# Mutating a minibinder against a DMP19 domain protein

The target is the DNA mimic protein DMP19 C-terminal domain-containing protein from Planctomycetes bacterium Pla133.

Target sequence: MHDEAMSDELLELASEVAFERLADAGGDPRDLQDPLRTIAIVYAAQGVIDNGGLRYLFEADWPGQPPYSLLSDAYRNIGAAREAQAIDAATALFDFADPQTDSDRRCELLAGPVGERIEALDGEFSDDIWRLLSTYAHAHARVFEDLRA

Starting binder sequence: RRRRRRRSRRGQRAILAFVETLAERSDLTHLVDSFLDVFEGDGSFDDEFVDEIRRRLAALAAR

This is the structural model for those sequences.
Amino acid sequence: MHDEAMSDELLELASEVAFERLADAGGDPRDLQDPLRTIAIVYAAQGVIDNGGLRYLFEADWPGQPPYSLLSDAYRNIGAAREAQAIDAATALFDFADPQTDSDRRCELLAGPVGERIEALDGEFSDDIWRLLSTYAHAHARVFEDLRA
Amino acid sequence: RRRRRRRSRRGQRAILAFVETLAERSDLTHLVDSFLDVFEGDGSFDDEFVDEIRRRLAALAAR
Repeated sequence: MHDEAMSDELLELASEVAFERLADAGGDPRDLQDPLRTIAIVYAAQGVIDNGGLRYLFEADWPGQPPYSLLSDAYRNIGAAREAQAIDAATALFDFADPQTDSDRRCELLAGPVGERIEALDGEFSDDIWRLLSTYAHAHARVFEDLRA
Repeated sequence: RRRRRRRSRRGQRAILAFVETLAERSDLTHLVDSFLDVFEGDGSFDDEFVDEIRRRLAALAAR
């Protein structure tokens, strides 16, 4: 039985709450408040990064088209400053304004040398992000406790 | 393109929770479809997982 993984039960509840509130806000994380904003951003972004690295994070069309600084700020909020800095460095490699809003142009750059430089930044991502996010969720447990049925 | 894929069950569950929750809102399905394009065309996910996402999204769209 793998119910010991349920020790992260609060993080799973917190992510459900955060994603429900994101949907209520029309998919735009700018309309959420912390801790829900940070949880929604990091939980989804880290899921993407775990599967395809920073390249996938930047290839994806994130609902609401938030500036990538909102993503890096969320990583800073959980104590992942190095990882936040990597997101900022990757964002700076795009040579046009508001790369979050132009999927075609963003993906054209990612198919070339920019993509390789962004992949090199994957090494800045530690194995600790899920633990840091869990710690963050537990620090704000009161926000999520009235949803435990 | 010959890229090594990293696969993570934790990451896959996170992506599913994200997209399924948003897609329960019919006015957000276009955002979910756009977000998923990178994963369905790349083979970065387990085929069974991609099929599960597609089935769940199709069921929501039929409402």

All structures and binding outcomes described here come from computational prediction, not from measurement.

## The contact face of helix 1

The mutation G11Y is made in the binder, and the predicted outcome for binding is a steep decline. Binder Gly11, in helix 1, lies just within reach of target Gly47, Asp50 and Asn51. With tyrosine there, the binder can no longer be placed reliably on the target. Glycine has no side chain, so a likely explanation is that the helix approaches too closely to admit an aromatic ring. The starting design remains the baseline, the best design so far and the parent of the next mutant.

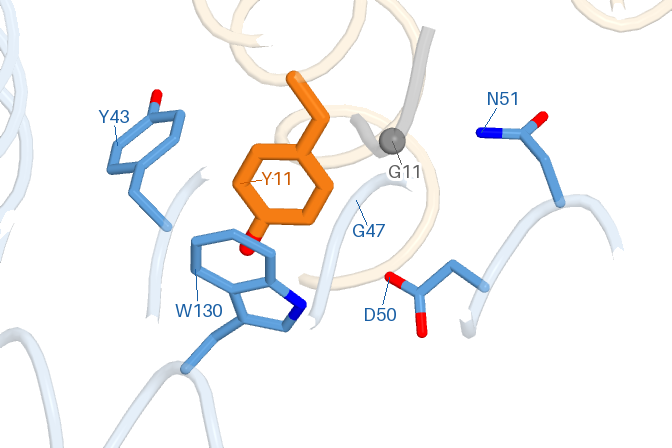
G11Y with target Tyr43, Gly47, Asp50, Asn51 and Trp130, showing the old residue in gray, the new one in orange and the target's residues in blue. In every panel, a dashed line is a polar contact in that particular model; the text goes by what most predictions agree on, which may be fewer bonds.

Introduced into the binder, L22H gives a predicted affinity that is severely compromised. Binder Leu22, further along helix 1, rests against target Leu22 and Pro63, whereas the mutant has no dependable bound arrangement. Histidine probably suits this nonpolar patch poorly, since burying its ring nitrogens without hydrogen-bond partners is costly. Leucine stays.

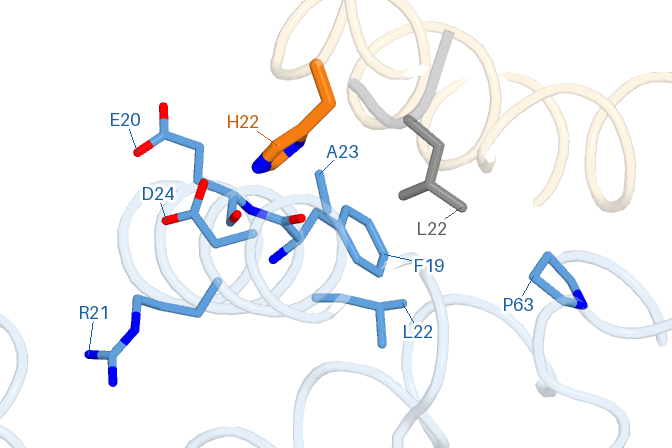
L22H, with the mutant superimposed on the earlier design's pose, beside target residues including Phe19, Leu22, Ala23 and Pro63.

## The flanking loops and helix 2

In essence, R6K pushes predicted binding neither up nor down. Binder Arg6, in the N-terminal loop, grazes target Asp50 and Asn51, and lysine grazes only Asp50. Elsewhere, binder Ser44 gains a hydrogen bond to target Tyr56. Exchanging one positive side chain for another seems to matter little at so marginal a contact, and the baseline is unchanged.

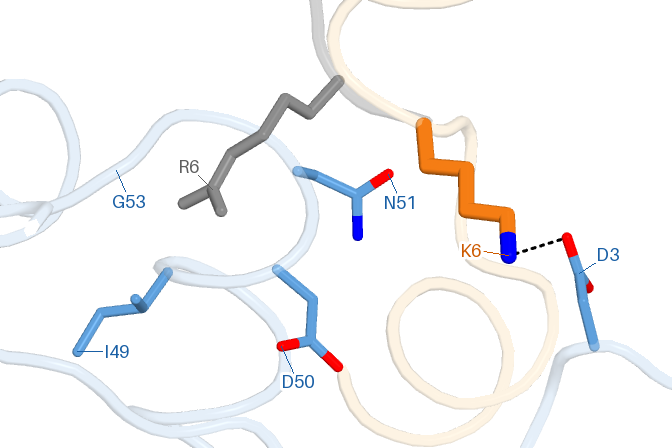
R6K with target Asp3, Ile49, Asp50, Asn51 and Gly53.

In mutant V38T, modelled target binding is roughly preserved. Binder Val38, in helix 2, lies against target Glu59 and Ala60, and threonine does the same, while binder Leu22 picks up target Ala23. Threonine has nearly the size and branched shape of valine, which may be why it is tolerated. The mutation is not carried forward.

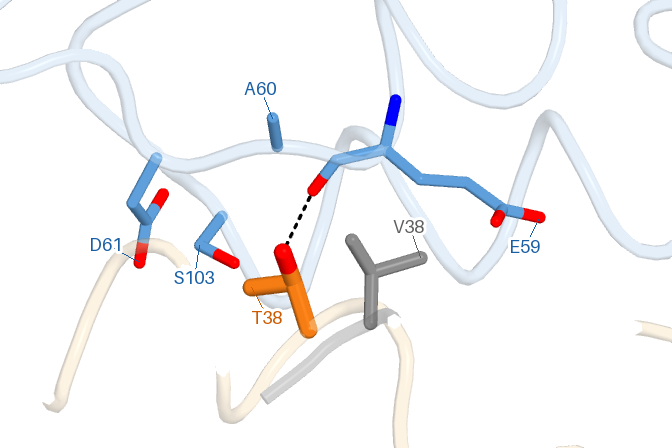
V38T with target Glu59, Ala60, Asp61 and Ser103.

F45I, when placed in the baseline, leaves computed binding about where it was. At this binder loop position, phenylalanine and isoleucine both meet target Asn51, suggesting that the contact needs no aromatic ring. Binder Ser44 gains a hydrogen bond to target Tyr56, and binder Phe39 loses touch with target Val48. The baseline keeps its phenylalanine.

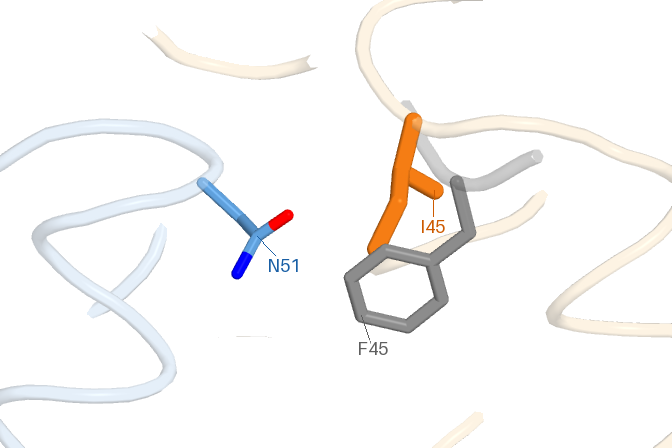
F45I beside target Asn51.

## Behind the contact surface

When L60I is assessed, the binder is predicted to outperform the baseline. Neither leucine nor isoleucine at this helix 3 position makes lasting contact with the target. Binder Leu22 gains packing against target Ala23, but the same gain accompanies V38T without benefit, so the contacts do not explain the result. A subtle adjustment of the binder's own fold is one possibility. L60I becomes part of the baseline.

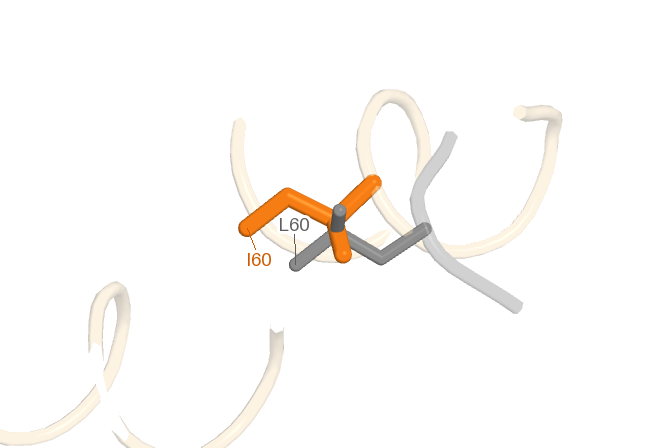
L60I, with no target residue near enough to be drawn.

The mutation V19T is made in the binder, and the expected outcome for binding is a decline. Binder Val19 belongs to helix 1 but has no persistent target contact, and neither does its replacement. The interface therefore offers no explanation, although a hydroxyl group could disturb nonpolar packing within the binder. The same exchange is neutral at binder position 38, which shows how much a substitution depends on its surroundings. Valine is retained.

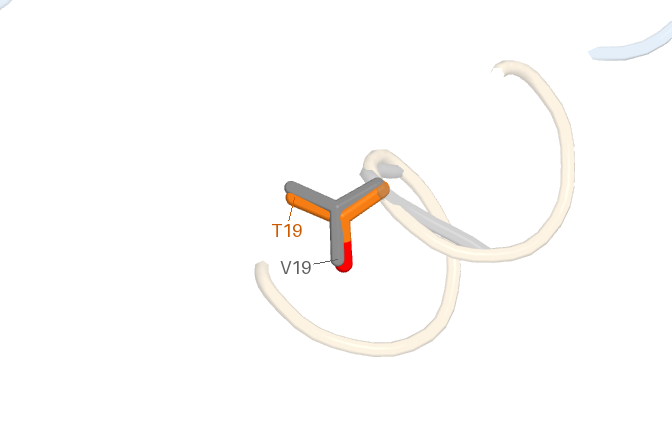
V19T, with no target residue within drawing range.

Introduced into the binder, F49L gives a computed affinity that is compromised. Binder Phe49, in helix 3, does not steadily engage the target, nor does leucine, so again the contacts give no reason. The smaller side chain may support the binder's helices less well. The mutation is discarded.

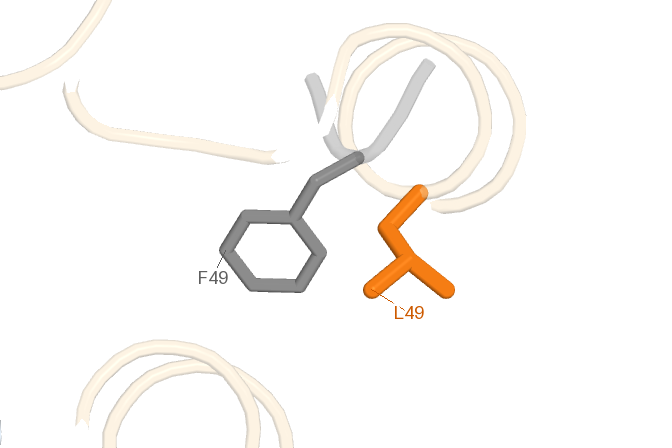
F49L, with the old binder superimposed on the new pose and no target residue close enough to show.

## The target surface from Tyr56 to Pro63

Put simply, S44G pushes predicted binding upward. Binder Ser44, in the loop after helix 2, leans on target Tyr56. In the mutant, the backbones of binder Gly43 and Gly44 form hydrogen bonds to that tyrosine, although binder Phe39 gives up its contact with target Val48. Glycine can adopt backbone angles that are unfavorable for other residues, and this freedom plausibly lets the loop turn its peptide groups toward the tyrosine. S44G joins L60I in the baseline.

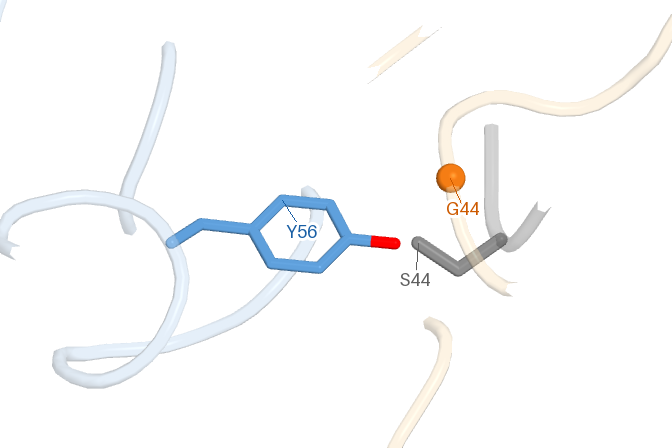
S44G beside target Tyr56.

In mutant F18Y, modelled target binding is diminished. Binder Phe18, in helix 1, sits in a hydrophobic pocket formed by target Phe19, Leu22, Ala44, Trp62 and Pro63. Tyrosine keeps all these neighbors, and binder Val38 and Phe39 even gain contacts with target Ala60 and Val48, respectively. The probable cost is the added hydroxyl, which must shed water to enter nonpolar surroundings. Phenylalanine stays.

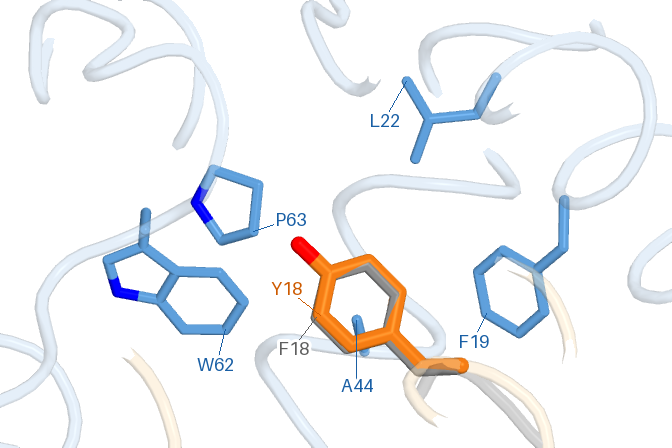
F18Y among target Phe19, Leu22, Ala44, Trp62 and Pro63.

S34R, when placed in the baseline, shifts predicted binding unfavorably. Binder Ser34, in helix 2, touches target Asp61 and forms a hydrogen bond with it. Arginine stays in contact but replaces that bond with a salt bridge. Pairing charges need not bring a net gain, and here the cost of desolvating them and ordering a long side chain may exceed the attraction. The baseline keeps serine.

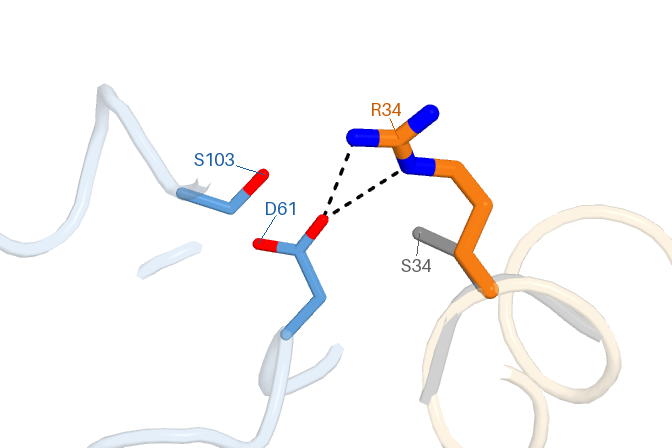
S34R with target Asp61 and Ser103.

## Along helices 1 and 2 and the N-terminal loop

When R13E is assessed, the binder is predicted to perform like the baseline. Binder Arg13, in helix 1, has no sustained contact with the target, and glutamate acquires none. Even a charge reversal is tolerated, presumably because the side chain lies clear of the interface. The mutation is not adopted.

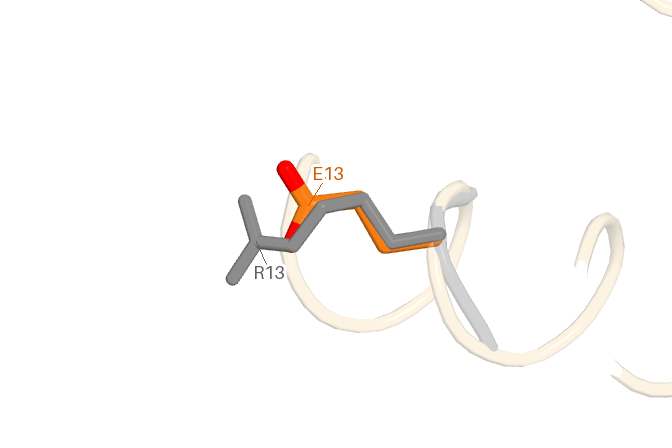
R13E, with no target residue close enough to appear.

The mutation S8T is made in the binder, and the computed outcome for binding is essentially no change. Binder Ser8, in the loop before helix 1, sits against target Asp50, while threonine only brushes target Asp50 and Asn51. The exact fit of this small polar residue appears unimportant, and serine remains.

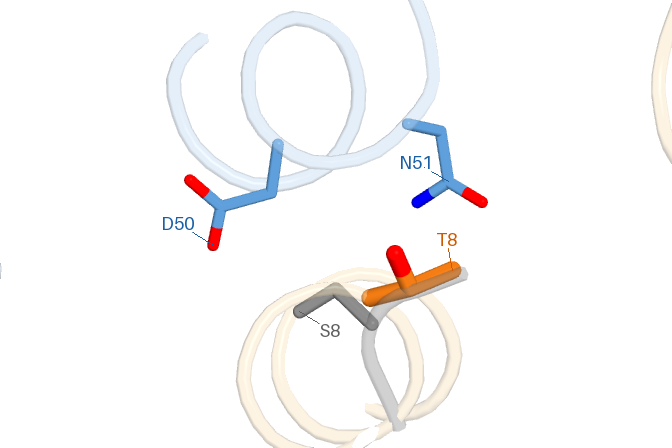
S8T with target Asp50 and Asn51.

Introduced into the binder, V38I gives an expected affinity that is reduced. In the current baseline, binder Val38 contacts target Glu59. Isoleucine also reaches target Ala60, but binder Phe39 loses its own contact with that alanine, so the extra carbon may crowd its neighbor. Together with the neutral V38T result on an earlier baseline, this suggests that size matters more here than polarity. Valine is kept.

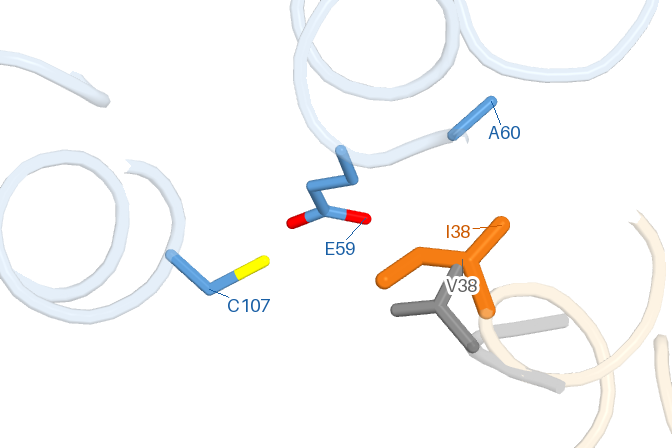
V38I with target Glu59, Ala60 and Cys107.

In short, Q12W pushes predicted binding sharply downward. Binder Gln12, in helix 1, only skims target Asn51, as does tryptophan. The changes appear in helix 2, where binder Phe35 loses target Pro63 and binder Val38 gains target Ala60. The bulky indole may alter how the helices sit together, though these modest shifts do not fully explain so large a loss. The mutation is dropped.

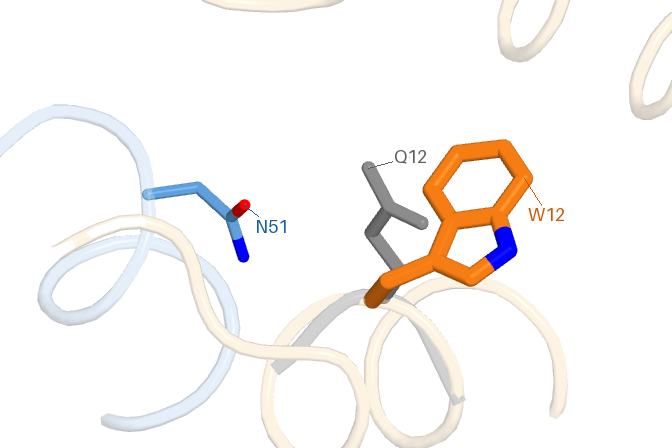
Q12W beside target Asn51.

In mutant I15A, computed target binding is greatly diminished. Binder Ile15, in helix 1, covers target Gly47 and Val48, whereas alanine scarcely reaches Gly47. The effect spreads, as binder Leu22, Phe35 and Phe39 lose contact with target Ala23, Val48 and Ala60, respectively, although binder Val38 gains Ala60. Isoleucine probably both fills the space over the target's glycine and helps seat the surrounding hydrophobic side chains. It stays in the baseline.

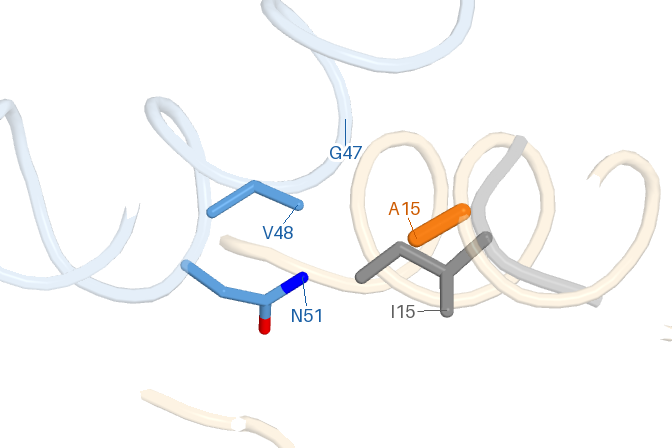
I15A with target Gly47, Val48 and Asn51.

T21Y, when placed in the baseline, shifts modelled binding unfavorably. Binder Thr21, in helix 1, lies against target Phe19 and Glu20, and tyrosine extends this contact to target Glu16. Binder Arg5 and Phe39 also pick up target Gly52 and Val48, respectively. However, binder Arg25 trades its salt bridge with target Asp24 for a hydrogen bond to that residue's backbone. Losing the charge pair may outweigh the broader contact, and threonine is retained.

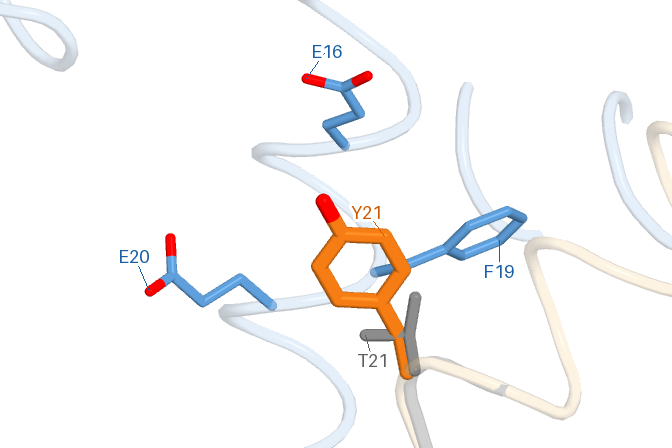
T21Y with target Glu16, Phe19 and Glu20.

When F39L is assessed, the binder is predicted to underperform the baseline. Binder Phe39, in helix 2, contacts target Tyr56 and Ala60, and leucine keeps both partners. Yet binder Phe35 loses target Val48, and a backbone hydrogen bond to target Tyr56 passes from binder Gly43 to binder Phe45. The larger, flat ring may be what holds the neighboring helix and loop residues in position. The baseline stands.

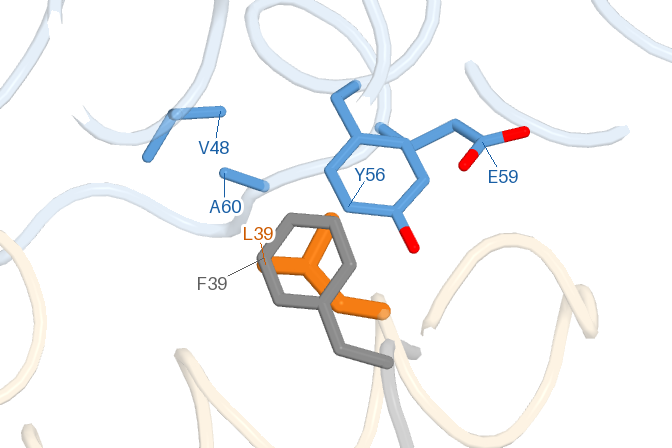
F39L with target Val48, Tyr56, Glu59 and Ala60.

## The interface as a whole

The best design overall is S44G+L60I, which is predicted to bind far better than the starting binder and has a confidently modelled interface.

Final binder sequence: RRRRRRRSRRGQRAILAFVETLAERSDLTHLVDSFLDVFEGDGGFDDEFVDEIRRRLAAIAAR

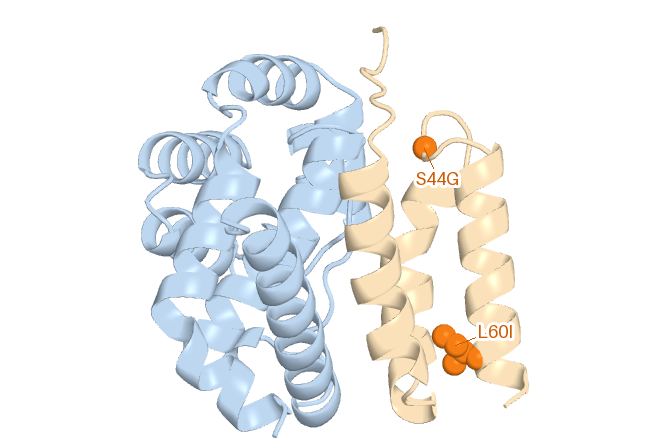
The whole final complex, with the target in pale blue, the binder in pale orange and the changes S44G+L60I as orange spheres.

The predictions favor a binder with a closely fitted hydrophobic center. On helix 1, this means Ile15 over target Gly47 and Val48, Phe18 in the pocket around target Phe19 and Trp62, and Leu22 against target Leu22, Ala23 and Pro63. Helix 2 completes the center with Phe39, which is preferred to leucine, and Phe35, whose role is inferred from its contacts alone.

Around this center, the predictions favor compact binder residues: Gly11 where helix 1 passes close to the target, Thr21 beside target Phe19 and Glu20, Ser34 bonded to target Asp61, and a valine-sized side chain at position 38. They also favor Gly44, with the loop backbone bonded to target Tyr56, and the salt bridge from binder Arg25 to target Asp24 appears worth preserving. Away from the target, binder Val19, Phe49 and Ile60 are preferred to the alternatives tried, while positions 6, 8, 13 and 45 tolerate the mutations tested.

The changes to avoid, according to the predictions, are large aromatic rings at binder positions 11, 12 and 21, polar groups at 18, 19 and 22, longer side chains at 34 and 38, and smaller ones at 15, 39 and 49.